Side-chain requirements for a minibinder against UPF0102 protein FB391_2121

A lone tryptophan, set in a helix rich in alanine and arginine, was the only aromatic residue of the site examined on UPF0102 protein FB391_2121. The binder was a 74-residue miniprotein that approached it with two helices. All structures and outcomes described here were computed, and none was measured in the laboratory.

Target sequence: MPQPGVRAPATARDDAGMADKDDLGHAGEDRAARYFSDLGYTILARNWRCRAGEIDLVVADARTVVVVEVKTRRGVDFGHPFEAIDARKRARLWRLAAAWAAEHREAVQGRRLRIDAIGLTGPLPATAALEHLVDVEVP

Starting binder sequence: MLSRREKEELIERLYKTLAKMLEITDDFEEELERKKREGGGVSEEELERLEEILEEMQLKFVRFYFFIRELERQ

The predicted pose of the binder on its target:
Amino acid sequence: MPQPGVRAPATARDDAGMADKDDLGHAGEDRAARYFSDLGYTILARNWRCRAGEIDLVVADARTVVVVEVKTRRGVDFGHPFEAIDARKRARLWRLAAAWAAEHREAVQGRRLRIDAIGLTGPLPATAALEHLVDVEVP
Amino acid sequence: MLSRREKEELIERLYKTLAKMLEITDDFEEELERKKREGGGVSEEELERLEEILEEMQLKFVRFYFFIRELERQ
Repeated sequence: MPQPGVRAPATARDDAGMADKDDLGHAGEDRAARYFSDLGYTILARNWRCRAGEIDLVVADARTVVVVEVKTRRGVDFGHPFEAIDARKRARLWRLAAAWAAEHREAVQGRRLRIDAIGLTGPLPATAALEHLVDVEVP
Repeated sequence: MLSRREKEELIERLYKTLAKMLEITDDFEEELERKKREGGGVSEEELERLEEILEEMQLKFVRFYFFIRELERQ
């Protein structure tokens, strides 16, 4: 697809049109990317879109490609971030992962495909409590 | 019994078939969402049943992907 427009490198607020509610989510995705990079994963994609939806993050090491769902909350009054990953959500995540994998067969060849979820709870991404749910089940 | 080359060709066709299946169900899902917003012609119960069928199909396609991966590994 042609690019929407060329933007100069800028501050953490490059997407000036994003609403305030999305600032925590965007920062949470950055925190998750750094978390996986620190574990030795390579970032393959961020905010990858298809007709079925969007994948927050795709990372890989030598053996595994991991599709990552990032959930952020400002506080704990809405429950744990992972409480929203029921069977319907798992099926959607796997559909998105399969779509990505079908378009990127070279990246997944010889590797396992896995889905993880990162839950971040707190008002600030840098200090949010981070939980890592490994290997979301295929529904 | 398939040769190695014939197996690789089959796997490529299966991935292409899966991609088409996912595209078709995406088209159908968009149509159902449009009907939900616009209304008319289809009851809420009929829409719910169609959505359940679509979800079942989408899940089977995810399982088809894993079958292709198993075949590729062998």

Initially, acidic binder residues paired with target R51, R88 and R95. Binder V62 and F66 lay against the tryptophan, W94, while binder Y65 covered target A98, A101 and L113. Each mutant was built on the running best, at first the starting binder, and its mutations were carried forward only if predicted binding improved.

(1) Within the binder, R5E/E48D increased the predicted affinity and was carried forward. Neither position held a steady target contact before or after. Elsewhere, binder E23 settled against target R51 and binder E51 paired with target R88, while binder D26 and E30 lost contacts with target R51. The contacts did not clearly explain the gain, although a more negative binder may have suited this arginine-rich surface.

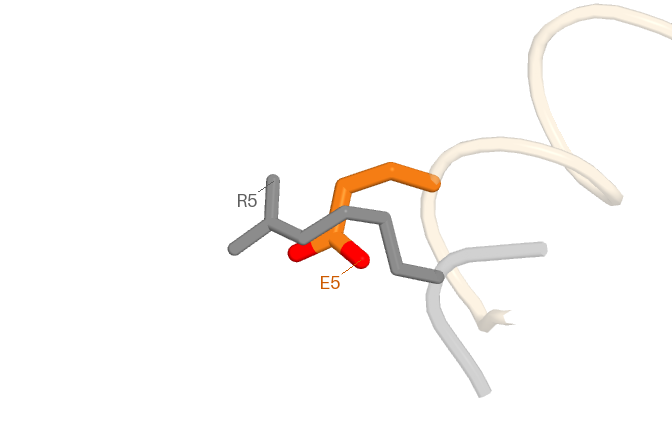
Binder mutation R5E, with the old side chain gray and the new one orange; target residues, blue in close-ups, are too distant to appear here. The close-ups each come from a single predicted structure, whose polar contacts are dashed; the description keeps to bonds found in a majority of the models.

(2) According to the prediction, E23Y/R69F bound far worse than the running best. Binder E23 had formed a salt bridge with target R51, and binder R69 a hydrogen bond to the backbone of target R111. The mutant could not be placed reliably on the target. Tyrosine lacks the charge for the first interaction and phenylalanine the donor for the second, so either could have been responsible.

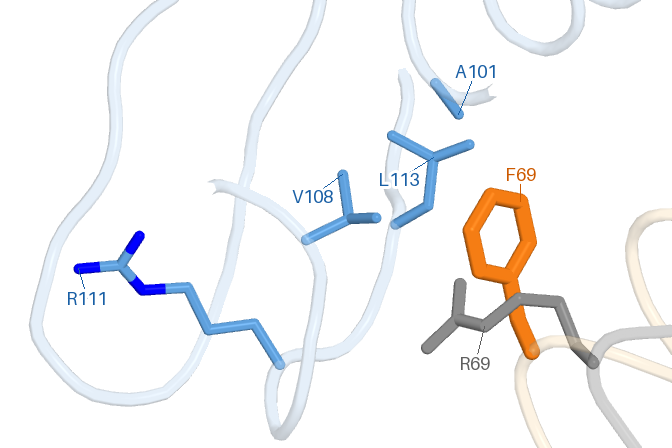
Binder mutation R69F with target A101, V108, R111 and L113.

(3) Relative to the running best, D26Q/L59I was predicted to bind about equally well. Binder Q26 lay against target R51 and A52 but lacked the aspartate's salt bridge to target R95, and binder E51 lost its bridge to target R88. Isoleucine, like leucine, touched target P139. The added packing may have offset the lost charge pairs.

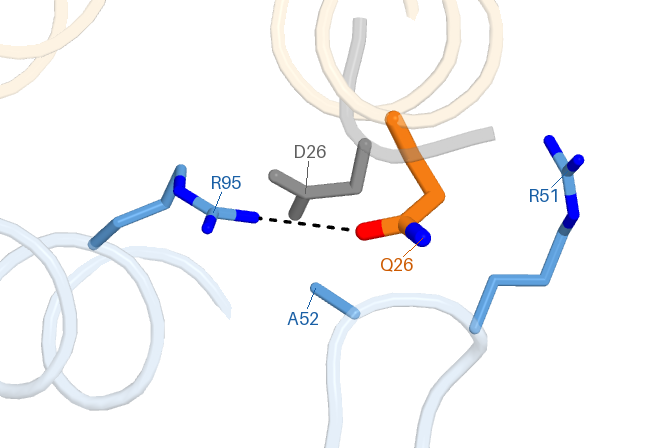
Binder mutation D26Q with target R51, A52 and R95.

(4) Modelled binding after E52D/Q58S was much stronger, and this mutant became the running best. On the second helix, D52 made a salt bridge to target R88 that the glutamate had not, while binder E51 and E55 gave up theirs. Where Q58 had only rested on target R95, serine hydrogen-bonded to it and also met target A91. The first helix gained contacts too, suggesting that shorter side chains allowed a closer fit, though neither mutation was tested alone.

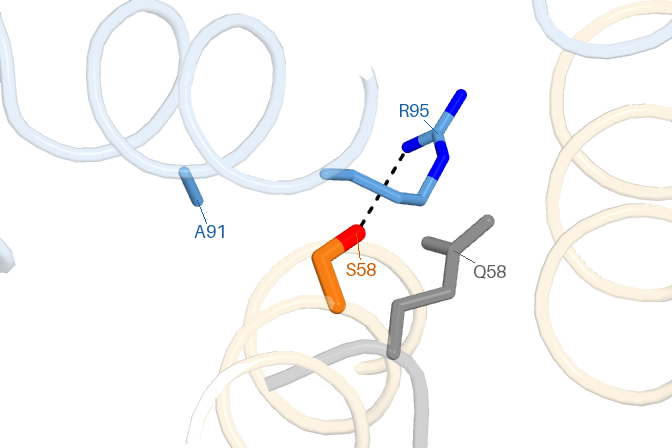
Binder mutation Q58S with target A91 and R95.

(5) The computed effect of D26E/F61Y was improved engagement of the target, and both mutations were kept. The longer acid at binder position 26 paired with target R51 instead of R95. Binder F61 had made no lasting contact, whereas tyrosine lay across target R95, A98 and A99. Small alanines leave room for a ring, and a hydroxyl suits a polar edge, so either mutation may have helped.

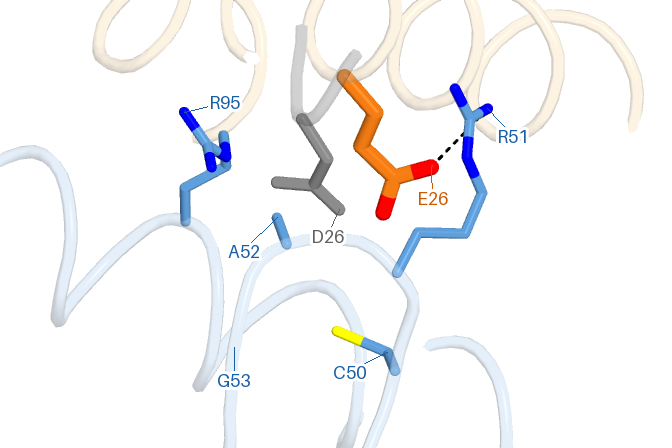
Binder mutation D26E with target C50, R51, A52, G53 and R95.

(6) The E51D/E55D mutations left the predicted affinity essentially unaltered. Both aspartates stayed against target R88 and gained salt bridges to target R92, with D55 also bridging to R88. However, contact with target A87 disappeared, as did a backbone hydrogen bond between binder D48 and target R88. The new charge pairs apparently brought no net benefit.

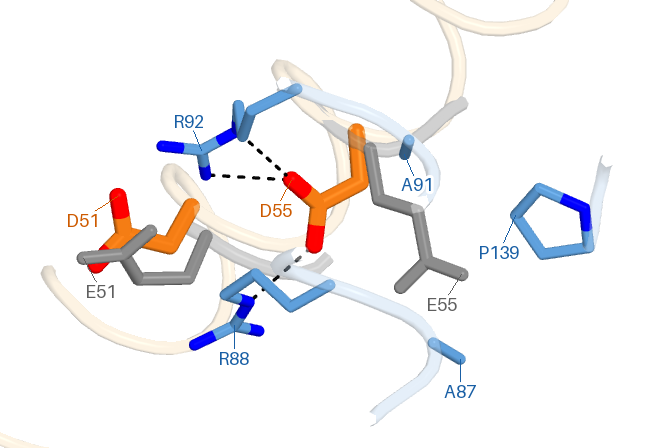
Binder mutations E51D/E55D with target A87, R88, A91, R92 and P139.

(7) In the prediction, E55A/S58D bound much like the running best. Binder A55 still touched target R88 but no longer A87, while D58 replaced serine's hydrogen bond to target R95 with a salt bridge. The glutamate at 55 therefore seemed dispensable, at least when another acid was introduced nearby.

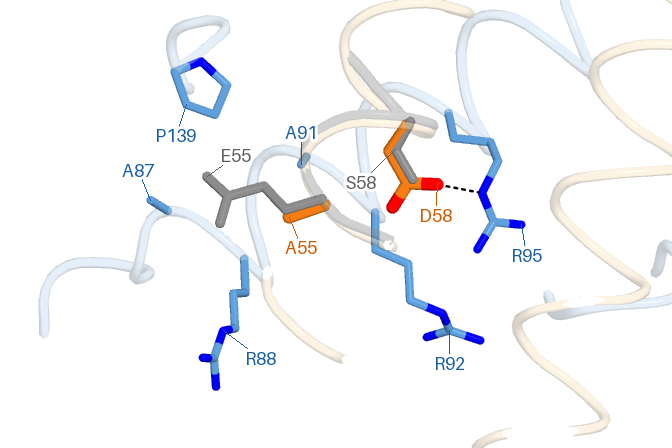
Binder mutations E55A/S58D with target A87, R88, A91, R92, R95 and P139.

(8) Compared with the running best, E26Y/R69M was expected to bind far worse. Tyrosine kept the packing against target R51 and A52 but lost the salt bridge. Methionine only grazed target V108 and R111, whose backbone had accepted hydrogen bonds from the arginine. Removing polar anchors from both binder helices at once plausibly accounted for the large loss.

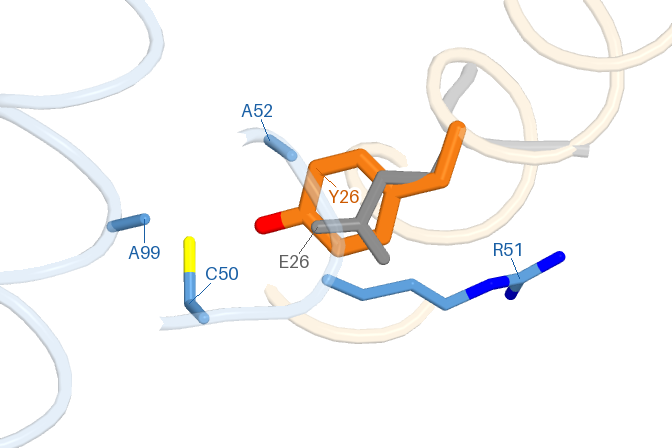
Binder mutation E26Y with target C50, R51, A52 and A99.

(9) Predicted binding after E55M/F66M was weaker. Binder M55 added target A91 to the glutamate's contacts but carried no charge. M66 remained on target W94 without reaching target L113, which the broader phenyl ring had also covered. Either change could have mattered, as could the loss of salt bridges from binder E26 and E30 to target R51.

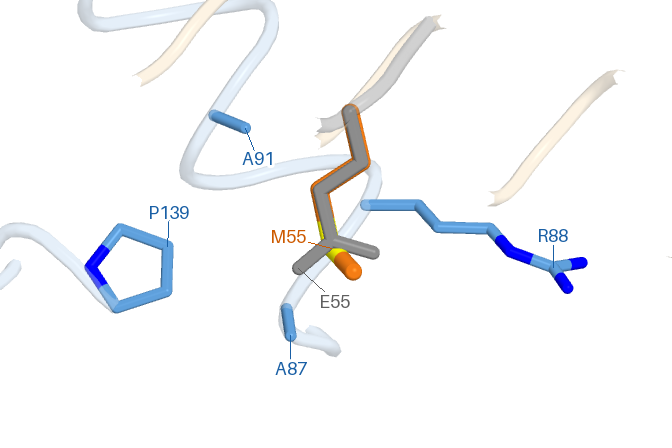
Binder mutation E55M with target A87, R88, A91 and P139.

(10) The modelled effect of D27Y/R69H was reduced engagement of the target. Binder D27 had paired with target R51, whereas tyrosine found no stable partner. Histidine still touched target V108 and bonded to the backbone of target R111, but missed the V108 backbone, perhaps because it is shorter than arginine. Binder E26 and E30 again lost their bridges to target R51.

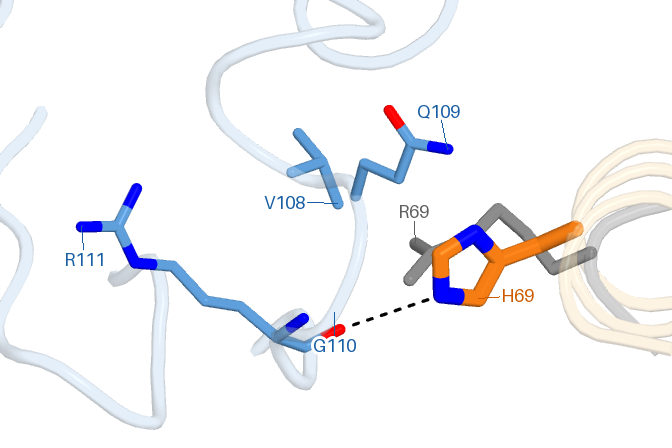
Binder mutation R69H with target V108, Q109, G110 and R111.

(11) Within the binder, E29Q/E55N decreased the computed affinity. E29 had formed salt bridges with target R92 and R95, while glutamine managed only packing against the former and a hydrogen bond to the latter. N55 retained target R88 but lost A87. Neutral amides appeared to be poor substitutes for acids among these arginines.

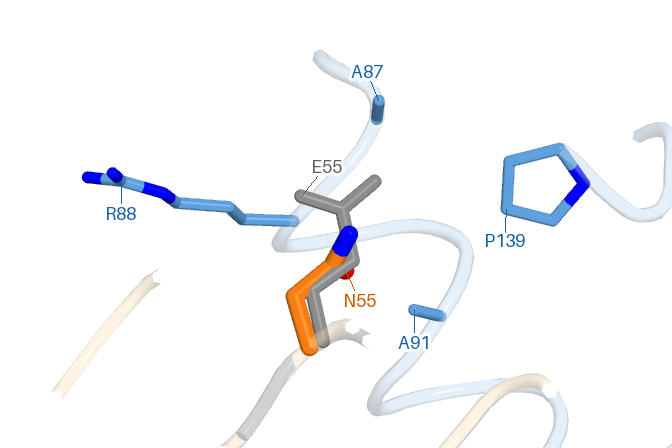
Binder mutation E55N with target A87, R88, A91 and P139.

(12) According to the prediction, L22M/Y65Q bound much more weakly than the running best. Binder L22 had rested on target R95 and A99, and binder Y65 on target A98, A101 and A102. No trustworthy arrangement of the mutant complex emerged. Glutamine was probably a poor cover for the flat alanine patch, although the more flexible methionine may have contributed.

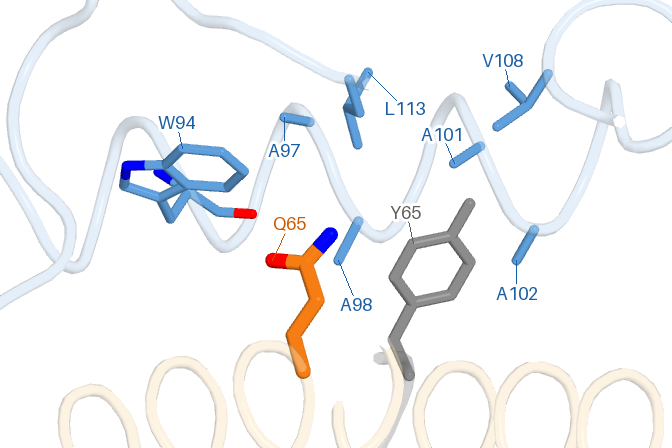
Binder mutation Y65Q with target W94, A97, A98, A101, A102, V108 and L113.

(13) Relative to the running best, E12R/L54E was expected to bind about the same. Reversing the charge at binder position 12 removed a salt bridge to target R105. At 54, where leucine had merely brushed target R95, glutamate paired with both target R92 and R95. The gain and loss may have cancelled, or both may have been small.

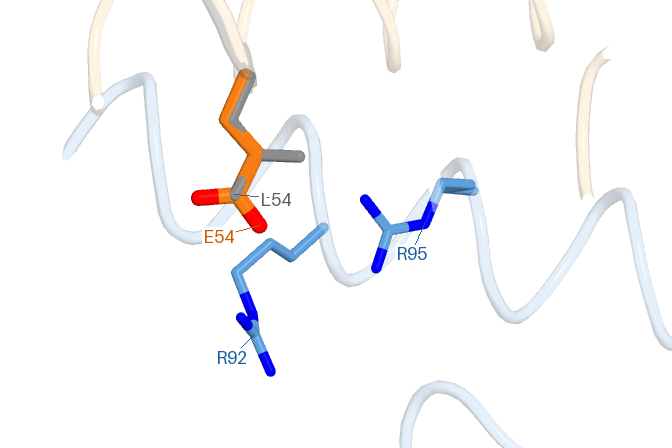
Binder mutation L54E with target R92 and R95.

(14) Computed binding after D52S/E55L was weaker. Binder S52 lost the aspartate's salt bridge to target R88, and L55 kept target A87 but also released R88. That arginine had thus lost two acidic neighbours, a likely cost, although the more distant bridges from binder E26 and E30 to target R51 vanished as well.

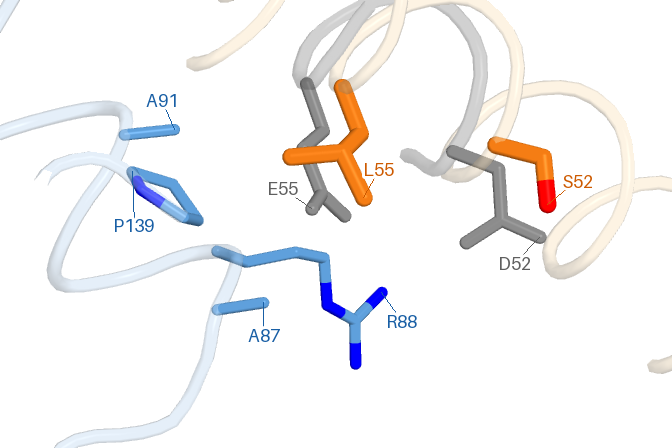
Binder mutations D52S/E55L with target A87, R88, A91 and P139.

(15) The predicted effect of E51K/R69Y was sharply reduced engagement. Binder E51 had lain against target R88, and binder R69 had bonded to the backbone of target V108 and R111. The mutant's placement was too uncertain to assign contacts. Lysine may have repelled the target arginine, and tyrosine probably could not reproduce the hydrogen bonds of a guanidinium group.

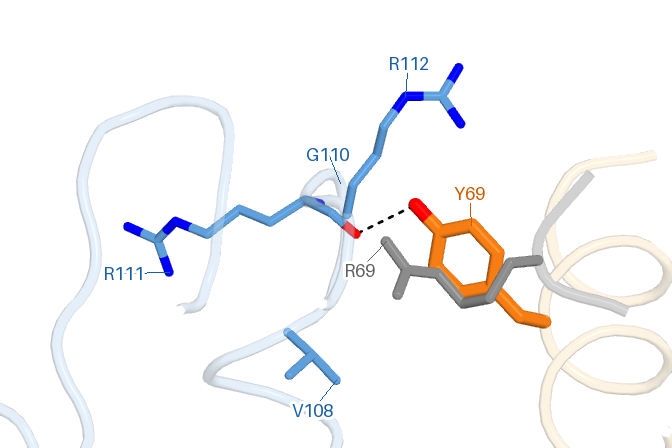
Binder mutation R69Y with target V108, G110, R111 and R112.

(16) The D27E/R69H mutations lowered the predicted affinity. Binder E27 preserved the salt bridge to target R51, although E26 and E30 lost theirs. Histidine again bonded to the backbone of target R111 but not V108. Because the decline recurred with a conservative change at 27, histidine was the likelier cause, though it was never tested alone.

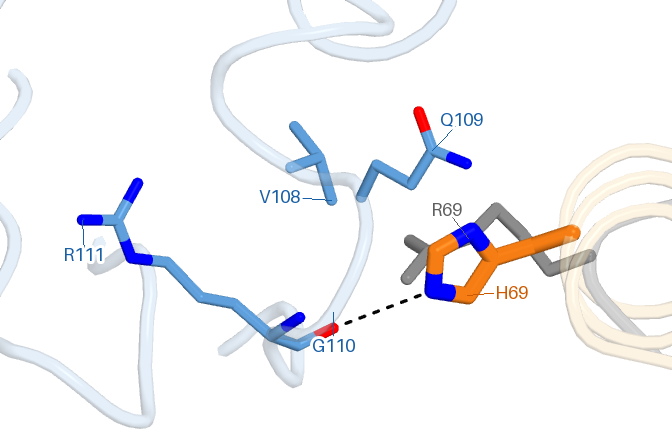
Binder mutation R69H beside target V108, Q109, G110 and R111.

The best design overall was mutant 5, which carried R5E/D26E/E48D/E52D/Q58S/F61Y. It was predicted to bind far better than the starting binder, through a confidently modelled interface.

Final binder sequence: MLSREEKEELIERLYKTLAKMLEITEDFEEELERKKREGGGVSEEELDRLEDILEEMSLKYVRFYFFIRELERQ

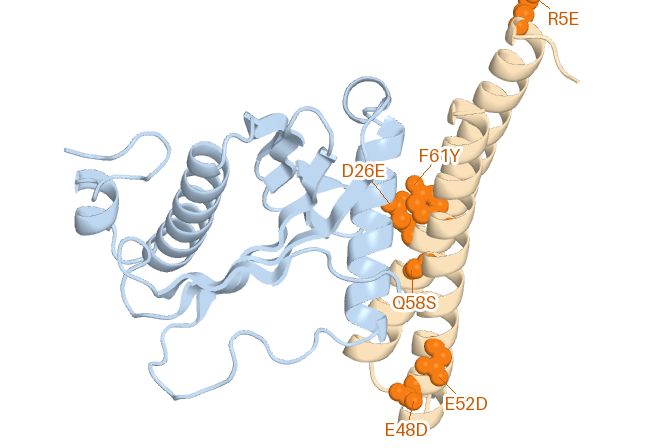
The final complex, with the target pale blue, the binder pale orange and side chains that differ from the start as orange spheres.

Taken together, the predictions favored a nonpolar centre bordered by acids. Binder V62 and F66 covered target W94, while binder L22, Y61 and Y65 covered the neighbouring alanines. A short polar residue, serine or aspartate, suited binder position 58 beside target A91 and R95. Binder acids at 26, 27 and 30 engaged target R51, that at 29 engaged target R92 and R95, and those at 48 and 52 engaged target R88. Binder position 69 appeared to need arginine, whose reach and hydrogen-bond donors matched the backbone of the target loop at V108 and R111.

The changes to avoid, all inferred from paired mutations, were replacing binder R69, removing the rings at 65 or 66, and stripping acids from around target R88, R92 and R95 without supplying another nearby. Additional salt bridges to those arginines were tolerated in the best design but brought no further predicted gain.